Scientist: The target is a bacterial CSD domain-containing protein: MSDRQTGTVKWFDRVKGYGFIVQAQGPELFVHHKSVNGGHAVKQLIAGQPVSYIAAEGKLGKGMQAEHVEAL

The starting binder is a nanobody: QVKLEESGGGLVQAGGSLRLSCAASGRTSSIDLMGWFRQTPGKERELVAAIMWPGGFAHYADSVKGRFTISRDNAKSTVYLQMNSLKPEDTAVYYCAAYDDRRNSWYWGPGTQVTVSS

How does it sit on the target?

Colleague: Every structure and binding outcome here is a computed prediction, not a measurement. With each chain numbered sequentially, the binder's CDR loops cover the target's aromatic strand residues Trp11, Tyr18, Phe20, Phe30 and His32. Its framework rests against target Pro27 and Met64, while binder Asp32 and Asp62 form salt bridges with target Lys16 and Lys10, respectively.

Scientist: What happens with proline in place of the binder's Leu33, serine in place of Met52 and glycine in place of Phe57?

Colleague: Predicted binding is improved, making this variant the current lead. In CDR1, Pro33 keeps leucine's contacts with target Tyr18 and Phe30. In CDR2, Ser52 trades methionine's broad packing for a hydrogen bond to target Tyr18, while position 57 makes no lasting contact either way. No single substitution can take the credit.

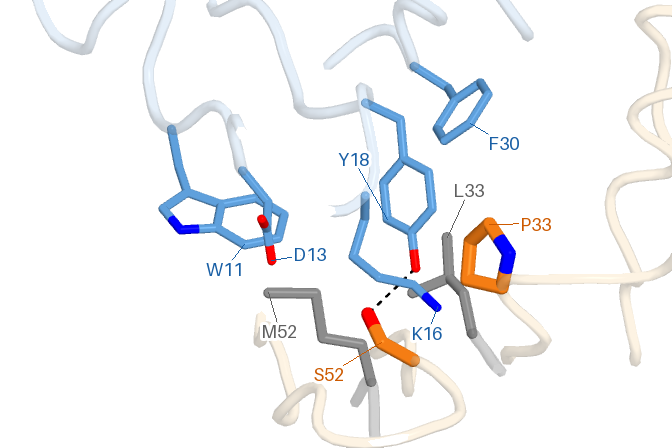
Serine replaces Met52 and proline replaces Leu33 near target Lys16, Tyr18 and Phe30, with old side chains gray, new ones orange and target residues blue. Here and below, any dashes link polar atoms that lie close in one sampled model; the text counts only contacts that most of the models share.

Scientist: On that lead, what about phenylalanine in place of Tyr99, proline in place of Asp101 and asparagine in place of Trp106?

Colleague: Predicted affinity is far lower, and no reliable pose emerges. In the lead, these CDR3 residues touch target Phe30, His32, Lys34 and Met64. Losing tryptophan's broad ring or constraining the backbone could undermine that fit.

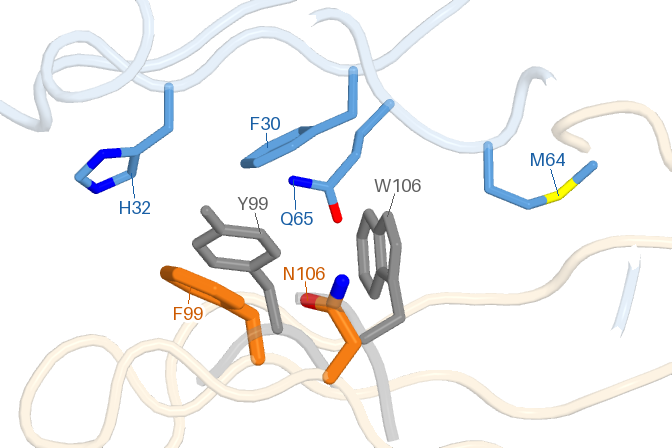
Asparagine replaces Trp106 and phenylalanine replaces Tyr99, overlaid on the lead's pose near target Phe30, His32 and Met64.

Scientist: And glutamate in place of Asp32, serine in place of Tyr99 and asparagine in place of Asp101?

Colleague: The calculation strongly disfavors this variant and cannot place it confidently. Serine probably cannot cover target Phe30 and His32 as tyrosine does, though the other substitutions may contribute.

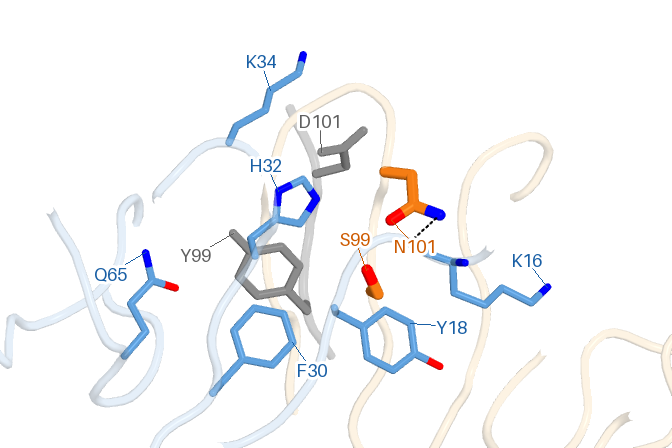
Serine replaces Tyr99 and asparagine replaces Asp101 near target Phe30, His32 and Lys34.

Scientist: In CDR2, how about leucine in place of Ala50 and tryptophan in place of His59?

Colleague: That is predicted to bind worse. Leu50 still touches target Phe20, but Trp59 lies against target Trp11, giving up histidine's contacts with target Lys10, Phe20 and Glu28. Binder Asp62 also loses its salt bridge, so the added bulk may shift this edge.

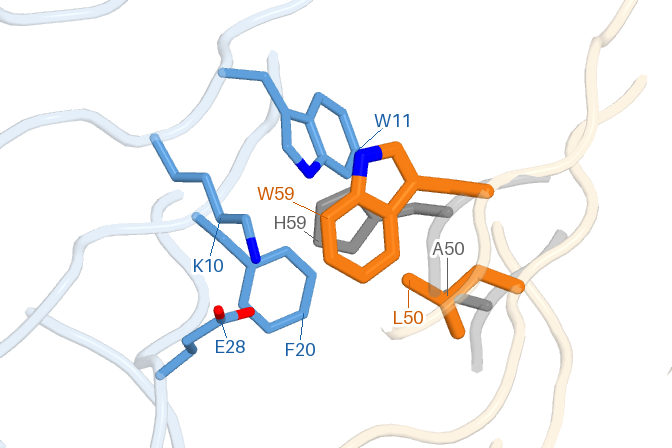
Tryptophan replaces His59 and leucine replaces Ala50 near target Trp11, Phe20 and Glu28.

Scientist: What about leucine in place of Tyr99 and serine in place of Asp101?

Colleague: Predicted binding is sharply reduced, with the pose uncertain. Both original residues lean on target His32, and their replacements may fit its flat, polar ring poorly.

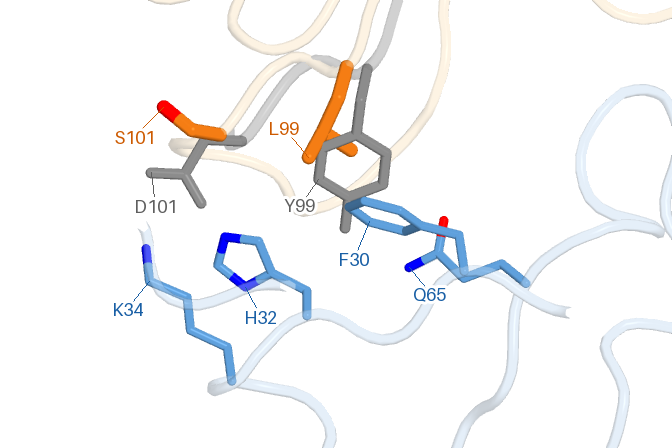
Leucine replaces Tyr99 and serine replaces Asp101 near target Phe30, His32 and Lys34.

Scientist: Serine in place of Asp32, with glycine in place of Asp101?

Colleague: Predicted affinity is much lower, without a dependable pose. Two negative charges disappear beside target Lys16 and Lys34, plausibly weakening the attraction, and glycine may loosen CDR3.

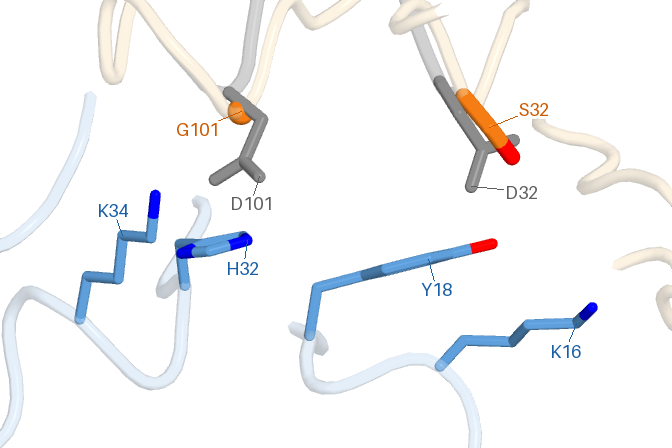
Glycine replaces Asp101 and serine replaces Asp32 near target Lys16, Tyr18 and Lys34.

Scientist: What of isoleucine in place of Thr28, leucine in place of Pro33 and proline in place of Ser52?

Colleague: Predicted binding is essentially unchanged, so the lead stays. Binder position 28 remains out of steady contact, and Leu33 covers the same rings as proline. Pro52 touches target Lys16 instead of bonding to Tyr18. Binder Asp32 loses its salt bridge, perhaps offset by a new hydrogen bond from binder Asn104 to target Gln65.

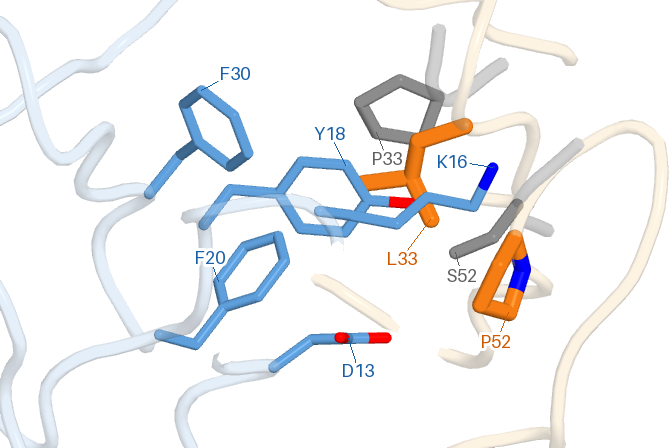
Leucine replaces Pro33 and proline replaces Ser52 near target Lys16, Tyr18 and Phe30.

Scientist: And lysine in place of Pro33, tyrosine in place of Ser52 and arginine in place of Ser105?

Colleague: This variant is predicted to bind far worse, and its placement is unclear. Lysine puts a charge where proline meets target Tyr18 and Phe30, while tyrosine may crowd serine's site. Arginine adds positive charge facing a lysine-rich target surface.

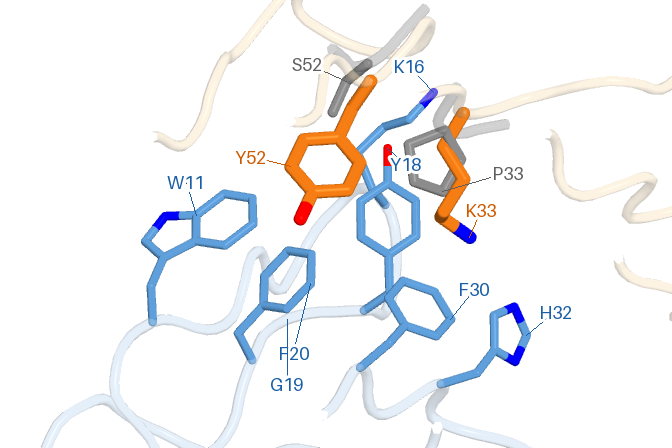
Lysine replaces Pro33 and tyrosine replaces Ser52, overlaid on the lead's pose near target Tyr18 and Phe30.

Scientist: How about lysine in place of Pro54 and alanine in place of His59?

Colleague: Predicted binding is greatly reduced, leaving no trustworthy pose. Lys54 might repel target Lys16, which proline only grazes, and alanine cannot supply histidine's hydrogen bond to target Glu28.

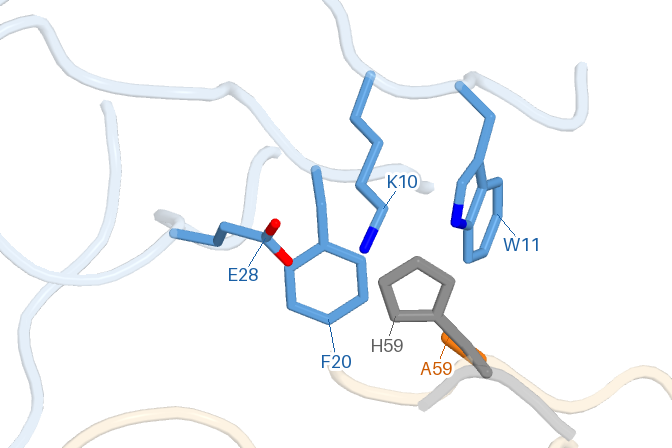
Alanine replaces His59 near target Lys10, Phe20 and Glu28.

Scientist: Isoleucine in place of Ala50, with aspartate in place of Ser105?

Colleague: The calculation favors this pair, which becomes the current lead. Ile50 reaches target Trp11 as well as Phe20, plausibly filling hydrophobic space that alanine leaves open. Asp105 only brushes target Lys62 and Gln65. Binder His59 shifts its contacts to target Trp11, and binder Tyr99 gains a hydrogen bond to target Gln65.

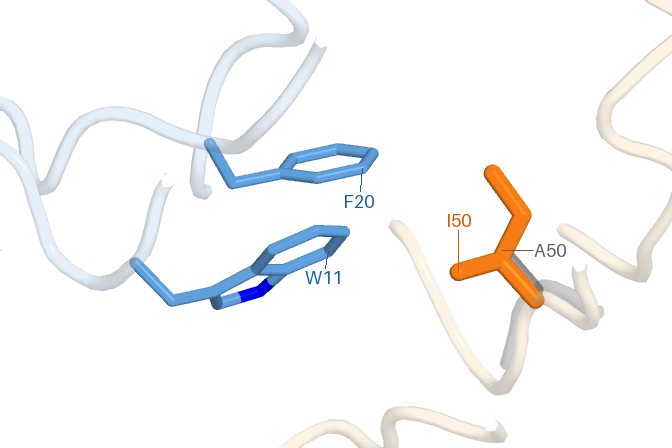
Isoleucine replaces Ala50 near target Trp11 and Phe20.

Scientist: From there, what about asparagine in place of Ser52 and lysine in place of Asp101?

Colleague: Predicted affinity is far lower, with the pose unresolved. The lead's Asp101 forms a salt bridge with target Lys34, so reversing its charge probably brings repulsion. Asparagine may also disturb serine's bond to target Tyr18.

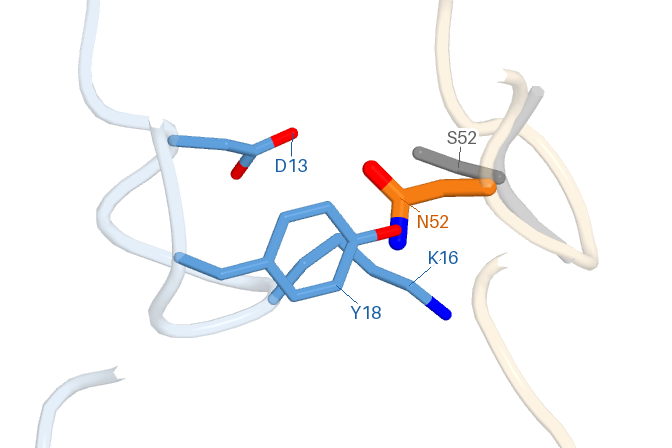
Asparagine replaces Ser52, overlaid on the lead's pose near target Asp13, Lys16 and Tyr18.

Scientist: And phenylalanine in place of Trp53, with glutamate in place of Asp105?

Colleague: Predicted binding is about the same, and neither substitution is kept. Position 53 bonds to target Lys16 through its backbone with either ring. The longer Glu105 forms a salt bridge with target Lys62, but the variant shows no clear gain.

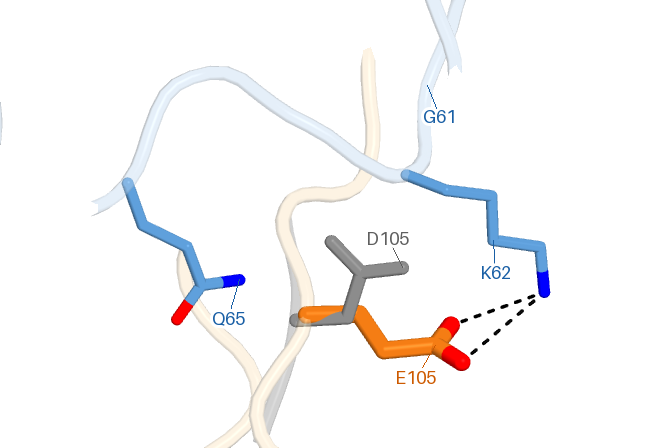
Glutamate replaces Asp105 near target Lys62 and Gln65.

Scientist: What about leucine in place of Pro33, tyrosine in place of Asp101 and serine in place of Asp105?

Colleague: That is predicted to bind much worse. Leu33 preserves the packing and Ser105 stays peripheral, but Tyr101 loses both the salt bridge and the backbone hydrogen bond to target Lys34, a likely cost. Binder Asp32 also lets go of target Tyr18.

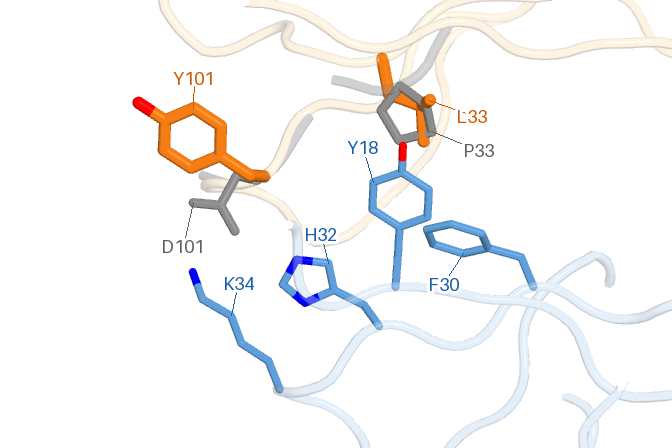
Leucine replaces Pro33 and tyrosine replaces Asp101 near target Tyr18, Phe30 and Lys34.

Scientist: Leucine in place of Pro33, with histidine in place of Tyr99?

Colleague: Predicted binding is strongly reduced. Both positions keep their aromatic partners, but position 99 loses its hydrogen bond to target Gln65, and binder Asp32 loses target Lys16 and Tyr18. Those losses may outweigh hydrogen bonds gained elsewhere.

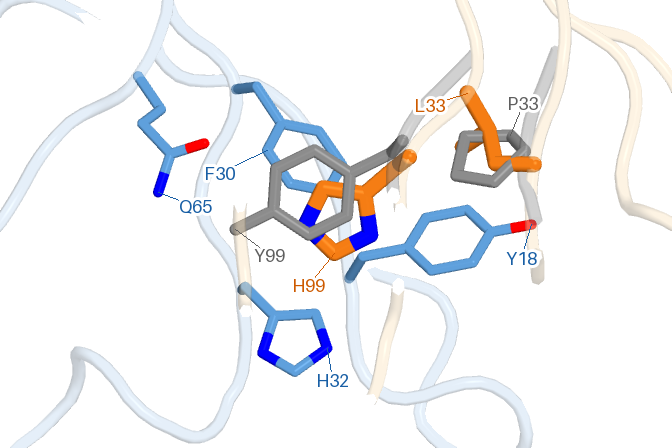
Histidine replaces Tyr99 and leucine replaces Pro33 near target Tyr18, Phe30 and Gln65.

Scientist: How about lysine in place of Ile50, aspartate in place of Pro54 and arginine in place of Tyr99?

Colleague: This is heavily disfavored by the calculation, which finds no convincing pose. Positions 50 and 99 sit against the target's aromatic rings in the lead, where burying charged side chains is probably costly.

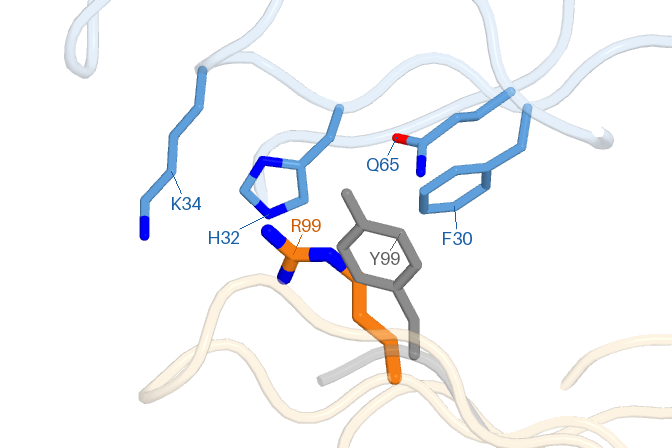
Arginine replaces Tyr99, overlaid on the lead's pose near target Phe30, His32 and Gln65.

Scientist: And aspartate in place of Gly55, with histidine in place of Tyr99?

Colleague: Predicted affinity is higher, and this becomes the current lead. Where glycine has no stable contact, Asp55 forms a salt bridge with target Lys16, taking over from binder Asp32. His99 retains target Phe30, His32 and the hydrogen bond to Gln65. Since histidine fares badly alongside Leu33, the accompanying substitution seems to matter.

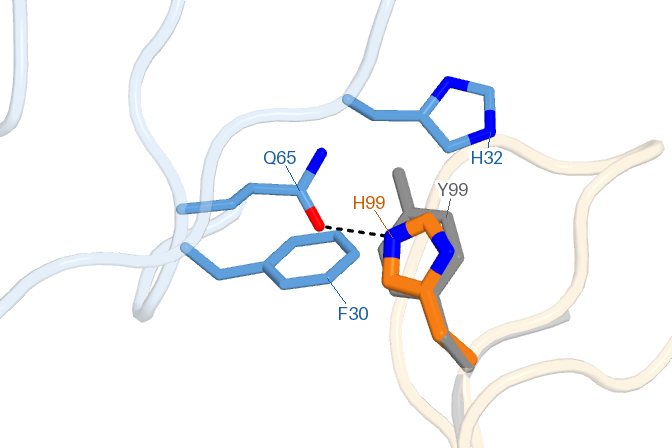
Histidine replaces Tyr99 near target Phe30, His32 and Gln65.

Scientist: What about leucine in place of both Asp101 and Asp105?

Colleague: Predicted binding is reduced. Leu101 keeps the backbone bond to target Lys34 but loses that salt bridge and the hydrogen bond to target His32. Leu105 leaves target Lys62. This polar edge appears to prefer acidic partners.

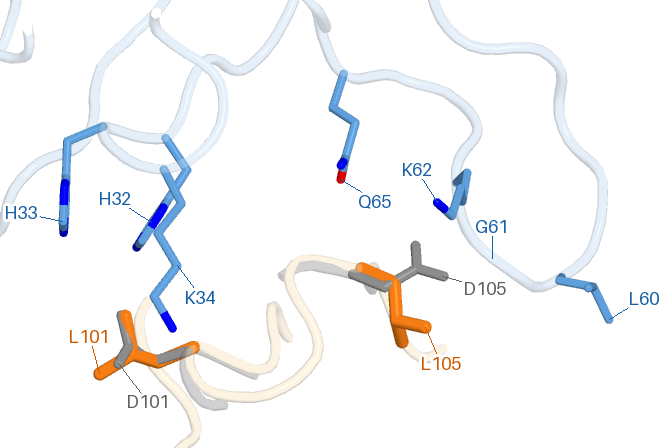
Leucines replace Asp101 and Asp105 near target His32, Lys34 and Lys62.

Scientist: Which design comes out best overall?

Colleague: The one carrying Pro33, Ile50, Ser52, Asp55, Gly57, His99 and Asp105, which is predicted to bind far better than the start, with a confidently modelled interface: QVKLEESGGGLVQAGGSLRLSCAASGRTSSIDPMGWFRQTPGKERELVAIISWPDGGAHYADSVKGRFTISRDNAKSTVYLQMNSLKPEDTAVYYCAAHDDRRNDWYWGPGTQVTVSS

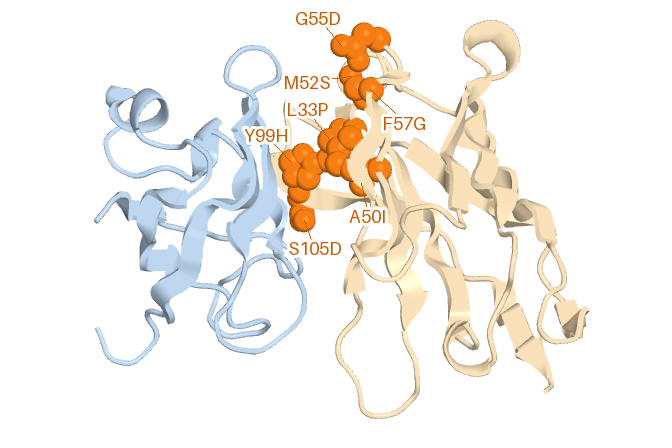
The whole final complex shows the target in pale blue and the binder in pale orange, with side chains that differ from the start as orange spheres.

Scientist: So what does this target want from a binder?

Colleague: The predictions favor uncharged side chains over its aromatic face: binder Pro33 on target Tyr18 and Phe30, hydrophobic Ile50 on target Trp11 and Phe20, and Trp106 on target Phe30 and Met64. Binder position 99 suits a hydrogen-bonding ring, tyrosine or histidine, beside target Phe30, His32 and Gln65. Around that core they favor acids, with binder Asp55, Asp62 and Asp101 meeting target Lys16, Lys10 and Lys34, respectively.

They argue against adding lysine or arginine, removing the ring at binder position 99, or replacing binder His59 or Asp101. Every such variant is predicted to bind worse, although the substitutions come in groups, so each residue's share remains an inference.